The target is an Initiator Rep protein domain-containing protein from *Acinetobacter*, and the sequence used here may be one domain of it. The binder is a nanobody of 121 residues. Every structure and every outcome below is computed, and none has been tested at the bench. Both chains are numbered sequentially from their first residue, so the nanobody numbers do not follow an antibody scheme.

Target sequence: MHSFSVKELDQLIENDLKEKKKSSKLLIGYKLFNDLMNDPKFYAEVTDSALSATKRKYKNLKIKITTDKYQLHFE

Starting design: QVQLQESGGGLEQPGGSLRLSCATSGVLSSIDNVGWYRQAPGKQRELVATFGPGGITGYADFVEGRFTISRDNAKNTVYLQMNGLRPEDTAVYYCHALKIVLEEGDFDLYWGQGTQVTVSS

A model of the two together, with the target as the first chain:
């Protein structure tokens, strides 16, 4: 009964940086996005970054919400 | 398309209680997340509480169990019960809502006008 957590997401982001993949976007399925938004720290960072229409970011990655329910993909 | 109106702010003594209300103009059950932010004079806006899908709530660490967020979809209203008030809770409190817009791969945010909470020292 494990759900994907913000802590697990942060580890994946760290790994992406260590591999120097230079990702700029994070594609998140809409159900996964809702699950992550239950974490107050993820929620706050995403909503604080939404001050302008062109900023929807988490840890400097632009968020794209996708129709594949649980997608998580770095671009 | 969603309009939010806060009420219930006011002046209170330390240790006192207030209940904030946020009336929504849209169907609250169609909103993905609702919550409360606050902004004190000279400080940045900060998250207080969230109410997400499935009824899952989240709170900032400074809340320390003193506040409770709830929602009543039949009344299209979000609440923040504030107990154990402290002078540092003095701020304008803002209701907000988030709606995912799948056709754009994005979300919309909606904000209320704010209600002042003042806790005397």
């Amino acid at each position: 009964m494990h759900s994907f957590s913000v802590k697990e997401l942060d580890q994946l982001i760290e790994n992406d940086l260590k591999e120097k993949k230079k990702s700029s976007k994070l594609l998140i399925g809409y159900k996964l996005f809702n699950d992550l938004m239950n974490d107050p720290k993820f929620y706050a960072e995403v909503t604080d970054s939404a001050l302008s229409a062109t900023k929807r970011k988490y840890k400097n990655l632009k968020i794209k919400i996708t129709t594949d329910k649980y997608q998580l993909h770095f671009e | 398309q969603v309009q939010l109106q806060e009420s219930g702010g006011g002046l209170e003594q330390p240790g006192g209680s207030l209940r904030l209300s946020c009336a929504t103009s849209g169907v609250l059950s169609s909103i993905d997340n609702v919550g409360w932010y606050r902004q004190a004079p000279g400080k940045q806006r900060e998250l207080v509480a969230t109410f997400g899908p499935g009824g899952i709530t989240g709170y900032a660490d400074f809340v320390e169990g003193r506040f409770t967020i709830s929602r009543d979809n039949a009344k299209n209203t979000v609440y923040l019960q504030m107990n154990g008030l402290r002078p540092e809770d003095t701020a304008v409190y803002y209701c907000h809502a988030l709606k995912i817009v799948l056709e754009e791969g994005d979300f919309d945010l909606y904000w209320g006008q704010g209600t002042q909470v003042t806790v005397s020292s």

The starting nanobody sits mainly on the target's helices, with CDR3 reaching a strand and a loop. On one side, its Asn33 (CDR1), Thr50 (CDR2) and His96 (CDR3) all contact the target's Tyr43, and His96 also hydrogen-bonds to it. Framework residues join in: Tyr37 hydrogen-bonds to the target's Thr47 and Asp48, while Leu47 packs against Pro40, Tyr43 and Ala44. Further along CDR3, Ile100 and Phe107 bury against the target's Phe33 and Ile65, Gly105 pairs backbone to backbone with Ile65, and Asp106 forms a salt bridge with Arg56. This design is the first baseline. Each variant is compared with the baseline of its moment and replaces it only if it is superior.

## I56M/Y59I

Both replacements are in CDR2. The pair is predicted to be harmless, with no real change in either direction, and the baseline stays. Ile56 packs on the target's Asn38, and Met56 does the same. Position 59 lies at the edge, where Tyr and Ile alike only graze the target's Pro40. Swapping one apolar side chain for another at 56 probably keeps the contact because the two are similar in character.

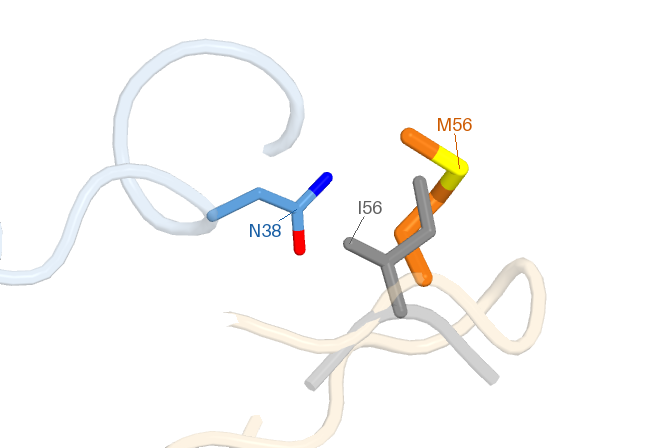
Close-up of I56M, with the target's Asn38; the old side chain is gray, the new one orange and the target's residues blue. These views use one predicted model apiece and draw its polar contacts as dashes; some don't hold up in repeat predictions, and the text doesn't count them.

## V34L

This replacement is in CDR1. The calculation neither favors nor disfavors it, so the baseline is unchanged. Val34 makes only marginal contact with the target's Tyr43, and Leu34 makes none that lasts. Elsewhere, the binder's Leu98 gains packing on the target's Met37 while its Phe107 loses Ile65. A side chain with so little contact to begin with likely has little to lose.

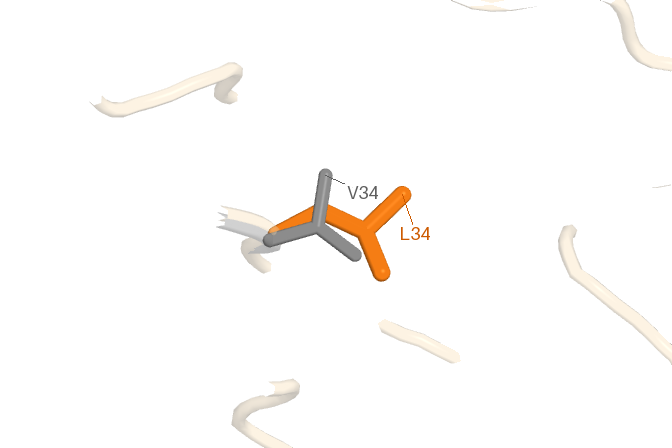
Close-up of V34L, where no target residue is close enough to be drawn.

## D106G/F107I

These neighbors are in CDR3. Together they are predicted to bind more tightly, by a plain margin, and the double variant becomes the baseline. The contacts do not make this obvious. Asp106 gives up its salt bridge with the target's Arg56, and Gly106 only brushes Thr54 and Ile65. Phe107 packs on the target's Phe33, Val46, Ala50, Arg56 and Ile65; Ile107 keeps just Phe33 and Arg56. In place of a backbone hydrogen bond to Arg56, however, position 107 now has a backbone-to-backbone one with Thr54, which may help to compensate. Neither replacement can be credited alone.

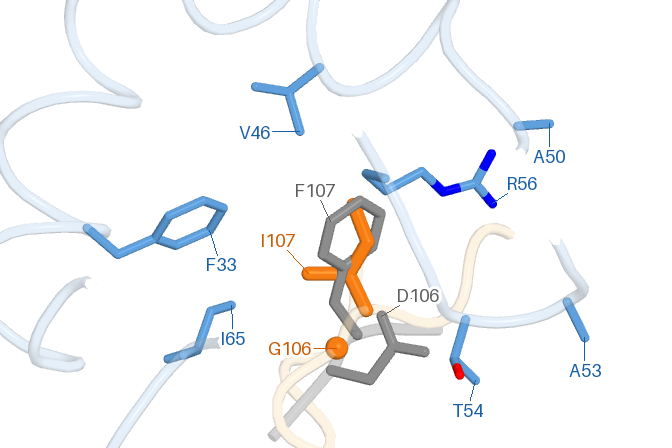
Close-up of D106G/F107I, with the target's Phe33, Thr54, Arg56 and Ile65 among the residues shown.

## L109W

Position 109 is near the end of CDR3. The replacement is inferior by the score, and by a large margin, so the baseline holds. Leu109 packs on the target's Thr47 and Arg56; Trp109 keeps both and adds Val46. The binder's Tyr37 also gains packing on Tyr43 and Thr47, while its Asn33 loses Tyr43. More contact does not mean a better prediction here. Trp is much larger than Leu, and its bulk may disturb the surrounding fit.

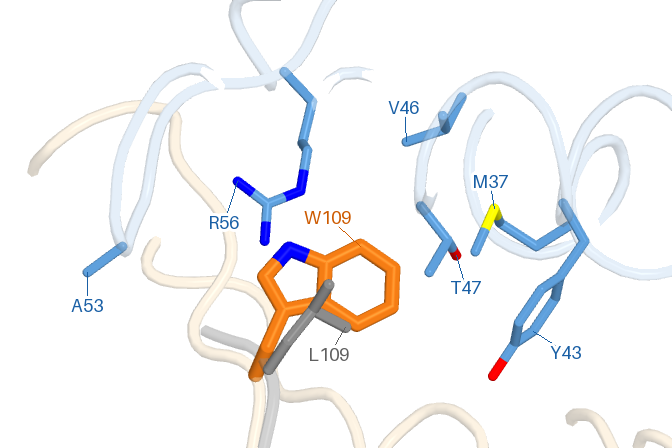
Close-up of L109W, with the target's Val46, Thr47 and Arg56 among the residues shown.

## L98P

This CDR3 replacement is predicted to leave binding essentially as it was, and the baseline is retained. Leu98 packs on the target's Met37, and Pro98 packs on Met37 and Tyr43. Around it, contacts trade places: the binder's Asp32 and Asn33 gain hydrogen bonds to the target's Asn34, but Asn33 loses its packing on Tyr43 and Tyr37 loses its hydrogen bond to Thr47. The gains and losses may roughly cancel.

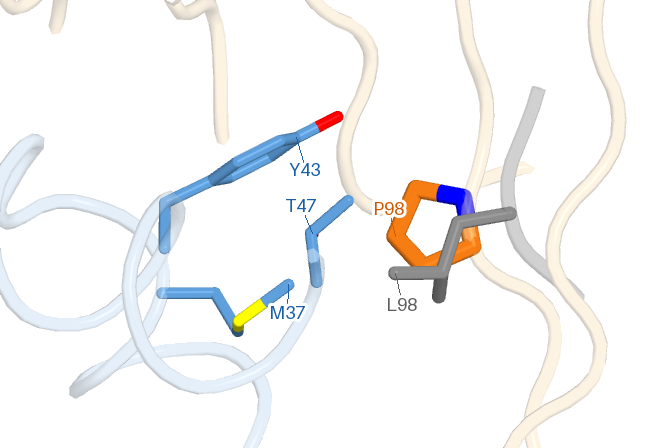
Close-up of L98P, with the target's Met37, Tyr43 and Thr47.

## H96Y/G105W

Both replacements are in CDR3, and the pair is strongly disfavored by the calculation. The baseline stays. In it, His96 packs on and hydrogen-bonds to the target's Tyr43, while Gly105 pairs through its backbone with Ile65. For the variant, the model offers no placement reliable enough to read new contacts from. Trp is far bulkier than Gly, which could be a problem at 105, but this pair cannot say which replacement does the damage.

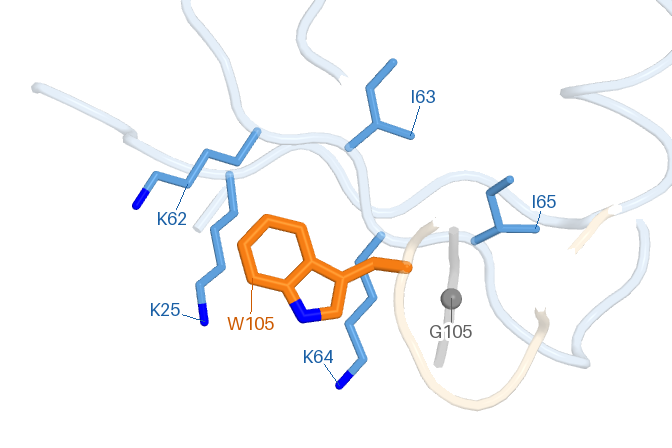
Close-up of G105W, with the target's Ile63, Lys64 and Ile65 among the residues shown.

## I100F/G105K

This CDR3 pair is predicted to weaken binding greatly, and the baseline does not move. Ile100 packs on the target's Phe33 and Ile65, and Gly105 makes its backbone hydrogen bond with Ile65. Again the variant has no trustworthy modelled placement, so its contacts cannot be described. Both new side chains are larger than the old ones, which may be part of the trouble, but the two effects remain tangled.

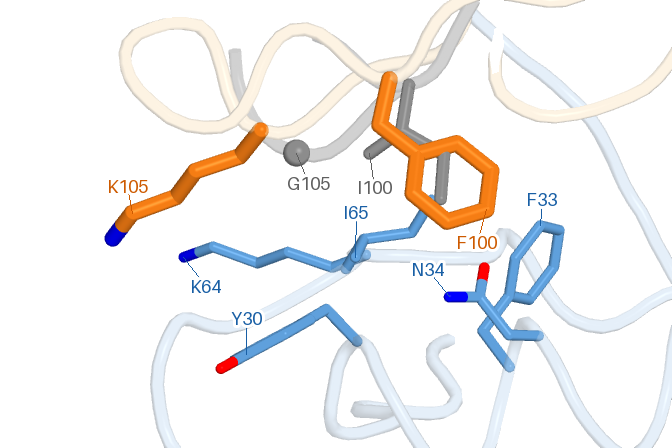
Close-up of I100F/G105K, with the target's Tyr30, Phe33, Lys64 and Ile65 among the residues shown.

## L98M/L109F

Here are two apolar-for-apolar replacements in CDR3. The variant is plainly inferior by the score, and the baseline remains. Yet its contacts grow: Met98 keeps the target's Met37 and adds Phe33, and Phe109 keeps Thr47 and Arg56 and adds Met37. The binder's Tyr37 and Trp111 also gain packing on Thr47. The contact list therefore does not explain the loss. A larger, aromatic side chain at 109 may again be a poor fit, though L98M could share the blame.

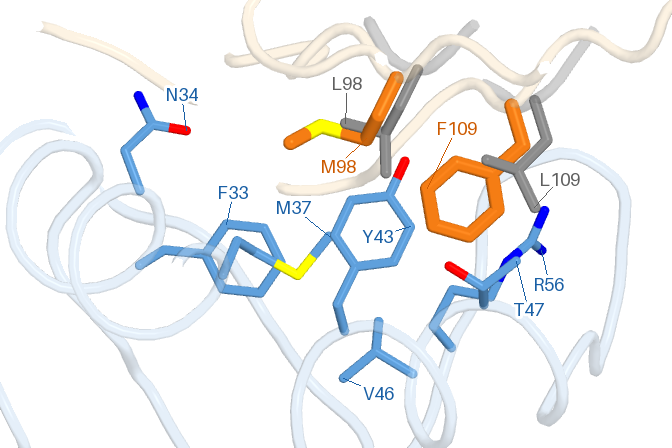
Close-up of L98M/L109F, with the target's Phe33, Met37, Thr47 and Arg56 among the residues shown.

## H96Y

Now the CDR3 replacement at 96 is tried by itself. It is predicted to be very harmful, and the baseline stands. His96 both packs on and hydrogen-bonds to the target's Tyr43; with Tyr96, no dependable placement emerges. H96Y alone is thus enough for a large loss, while the part played by G105W in the earlier pair stays unknown. Tyr is aromatic and can hydrogen-bond too, so its greater size is one possible reason.

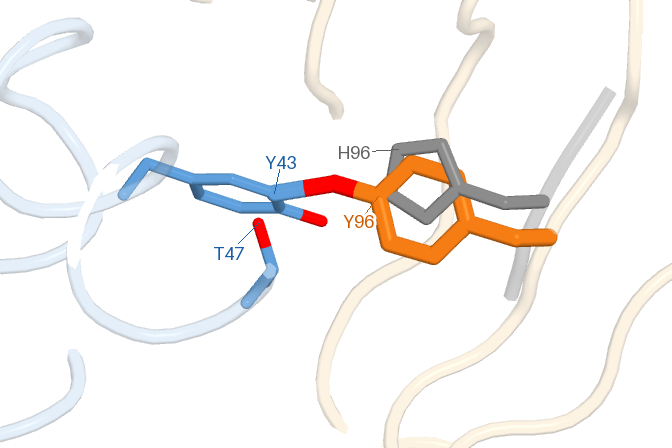
Close-up of H96Y, with the target's Tyr43 and Thr47.

## T50I

This CDR2 replacement comes out level with the baseline, which is kept. Thr50 packs on the target's Tyr43. Ile50 holds that contact and extends to Asn38 and Pro40, as a larger apolar side chain might. The extra packing brings no predicted benefit, and the contacts do not show why.

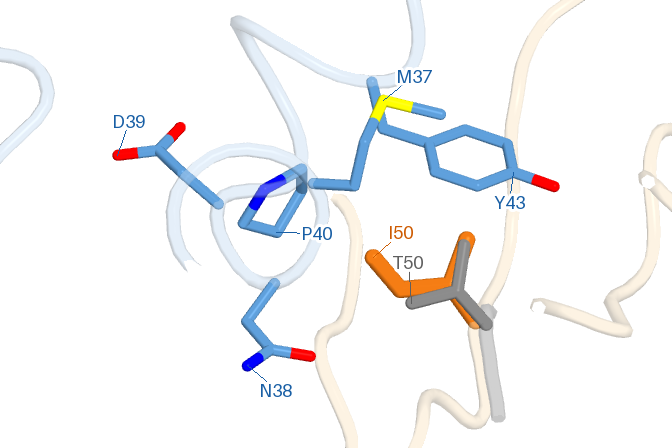
Close-up of T50I, with the target's Asn38, Pro40 and Tyr43 among the residues shown.

## N33F

Position 33 is in CDR1. The replacement is predicted to be plainly helpful, and it joins the baseline. Asn33 packs only on the target's Tyr43, whereas Phe33 packs on Asn34, Met37 and Tyr43. The binder's Pro53 loses its packing on Asn34 in exchange. A large aromatic side chain probably suits this patch because it can cover Met37 and Tyr43 together.

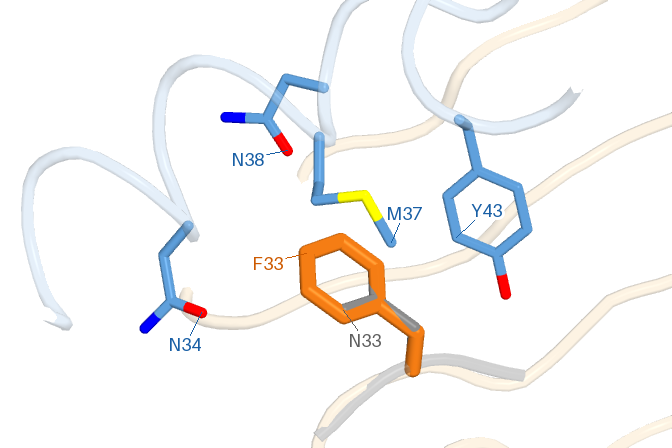
Close-up of N33F, with the target's Asn34, Met37 and Tyr43 among the residues shown.

## L102H/D108S

Both replacements are in CDR3. They are predicted to make no meaningful difference, so the baseline is not replaced. Leu102 packs on the target's Tyr30 and Ile65, and His102 keeps only Tyr30. Asp108 lightly touches Ala53 and Thr54; Ser108 lightly touches Thr54 alone. These contacts are modest, which may be why changing them costs little, although opposing effects could also be hidden in the pair.

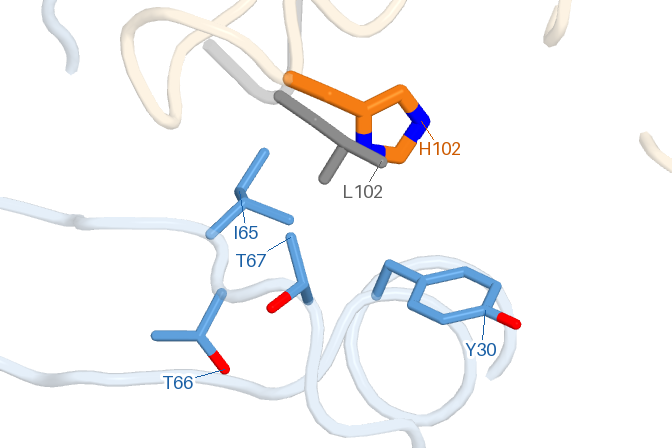
Close-up of L102H, with the target's Tyr30, Ile65, Thr66 and Thr67.

## F33V/L98V

One replacement is in CDR1, the other in CDR3. The pair is disfavored by the calculation, by a plain margin, and the baseline persists. Phe33 packs on the target's Asn34, Met37 and Tyr43, but Val33 reaches only Tyr43. Val98 keeps the contacts of Leu98 with Met37 and Tyr43. The shrinking of position 33 is the likelier cause, though the pair does not prove it. New contacts from the binder's Asp32, Tyr37 and Pro53 do not make up the difference.

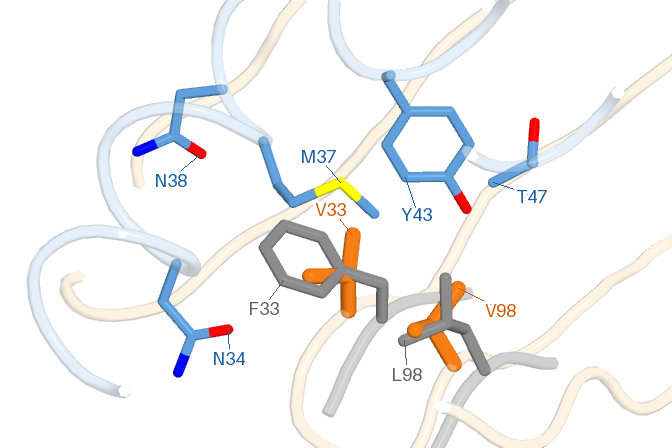
Close-up of F33V/L98V, with the target's Asn34, Met37 and Tyr43 among the residues shown.

## P53T/L102V

This variant joins a CDR2 replacement to one in CDR3. It is plainly superior by the score and becomes the baseline. Pro53 only skims the target's Asn34, while Thr53 hydrogen-bonds to it. Leu102 packs on Tyr30 and Ile65; Val102 keeps Tyr30 and swaps Ile65 for Thr66 and Thr67. Nearby, the binder's Asp61 gains a salt bridge with the target's Lys41. Thr can hydrogen-bond through its side chain and Pro cannot, which may help beside Asn34, but the credit belongs to the pair.

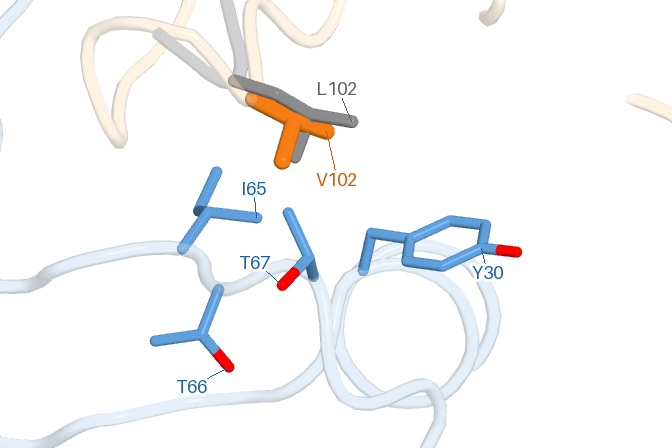
Close-up of L102V, with the target's Tyr30, Ile65, Thr66 and Thr67.

## F33Y

In CDR1, Phe33 gives way to Tyr, which differs by one hydroxyl. The variant is predicted to bind far more weakly, and the baseline stays. Tyr33 gains hydrogen bonds to the target's Asn34, including its backbone, and still packs on Met37 and Tyr43, but it loses Asn38. The binder's Ile100 and Val102 also lose contacts, with Asn34 and Tyr30. The added polar group may sit badly in a largely apolar contact, yet the contacts do not account for so large a drop.

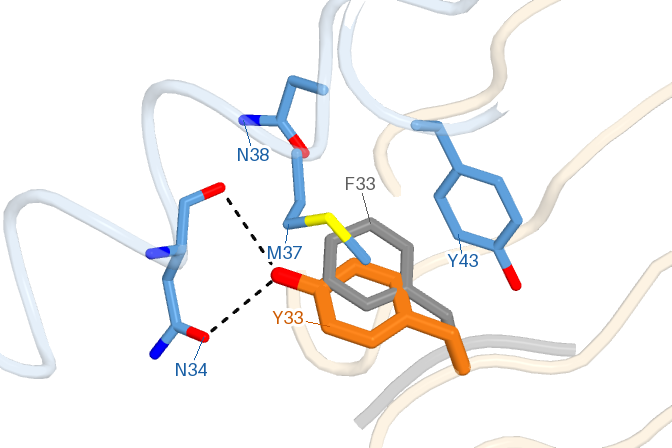
Close-up of F33Y, with the target's Asn34, Met37, Asn38 and Tyr43.

## G58N/E104S

The first replacement is in CDR2, the second in CDR3. Together they are predicted to be plainly harmful, so the baseline survives. Gly58 merely grazes the target's Asn38 and Pro40, whereas the Asn58 side chain hydrogen-bonds to the backbone of Asn38 and packs on Pro40. Against that, position 104 loses its backbone hydrogen bond to Lys55, and the binder's Asp61 loses its salt bridge with Lys41. Those losses may outweigh the gain, but the pair does not separate them.

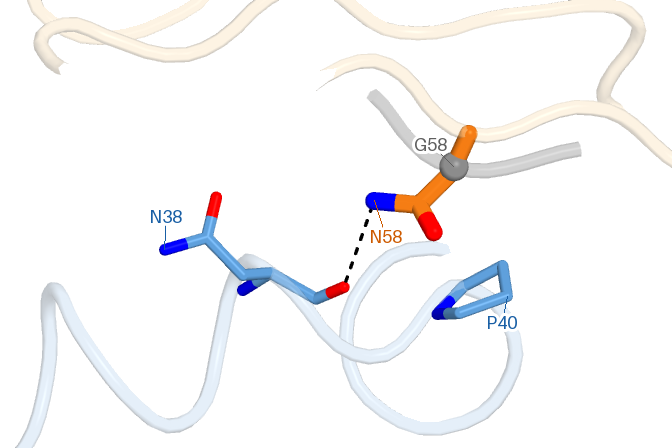
Close-up of G58N, with the target's Asn38 and Pro40.

## G58N/V102P

G58N returns, now with a CDR3 partner. This variant is on a par with the baseline, which is kept. Asn58 makes the same new contacts with the target's Asn38 and Pro40, and the Asp61 salt bridge with Lys41 is lost again. Pro102 packs on Tyr30 and Thr67 but not Thr66. Since G58N is tolerated in this company, E104S looks the likelier source of the previous loss, although V102P could be masking a cost.

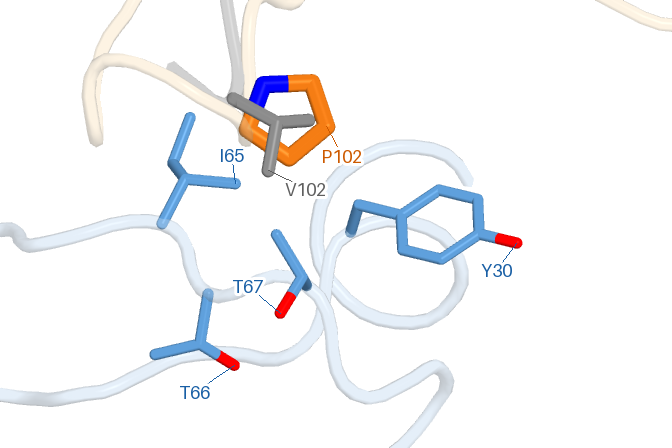
Close-up of V102P, with the target's Tyr30, Ile65, Thr66 and Thr67.

## I107M

This CDR3 replacement is predicted to weaken binding, by a plain margin, and the baseline stands. Ile107 packs on the target's Phe33 and Arg56 and shares a backbone-to-backbone hydrogen bond with Thr54. Met107 keeps the packing and adds Val46, but that hydrogen bond disappears. Its loss may outweigh the extra apolar contact.

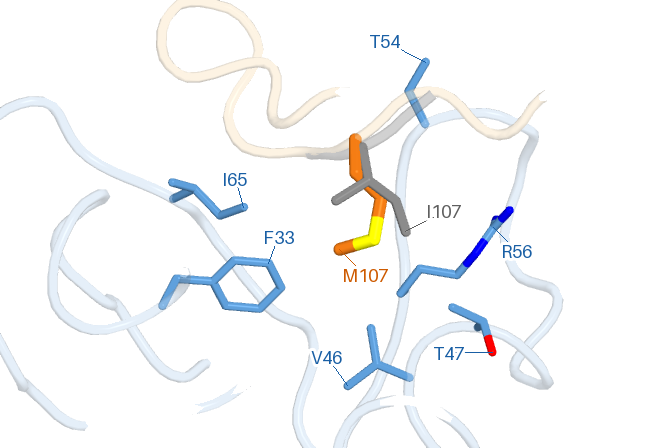
Close-up of I107M, with the target's Phe33, Val46, Thr54 and Arg56 among the residues shown.

## The best design

The overall best is the P53T/L102V variant, which also carries D106G, F107I and N33F. It is predicted to bind far more tightly than the starting design.

Final design: QVQLQESGGGLEQPGGSLRLSCATSGVLSSIDFVGWYRQAPGKQRELVATFGTGGITGYADFVEGRFTISRDNAKNTVYLQMNGLRPEDTAVYYCHALKIVVEEGGIDLYWGQGTQVTVSS

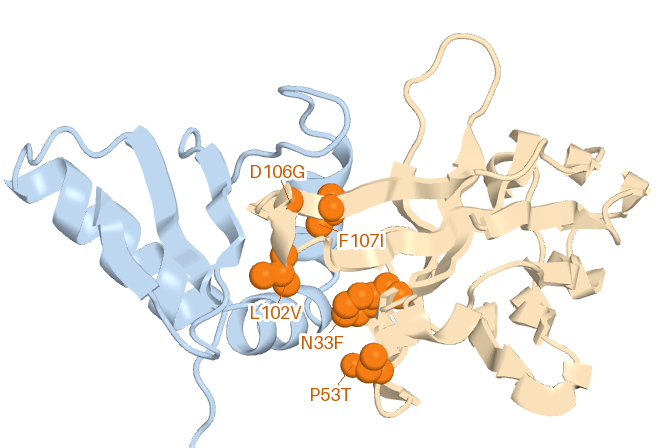
The whole final complex, with the target pale blue, the binder pale orange, and the side chains that differ from the start as orange spheres.

## What this target wants from a binder

The predictions favor a binder that covers the target's helical patch around Asn34, Met37 and Tyr43 with a large, purely apolar aromatic side chain at position 33. Phe is superior to Asn there and far superior to Tyr, and Val does worse in a pair. Beside it, His96 should be kept for its packing and hydrogen bond with Tyr43, since Tyr in its place is very harmful.

At the strand and loop, Ile107 is favored over Met, and over Phe when D106G comes with it; its backbone hydrogen bond with Thr54 seems worth protecting. Ile100 and Gly105 are best left alone, though their replacements fail only in pairs. Leu109 should not grow: Trp is far inferior, and Phe is inferior in a pair.

Thr53, with its hydrogen bond to Asn34, and a small apolar Val102 near Tyr30 are favored together, not proven separately. Positions 34, 50 and 56 look tolerant of apolar replacements. Above all, a longer list of contacts is no guarantee: several variants gain packing or hydrogen bonds and are still predicted to bind more weakly.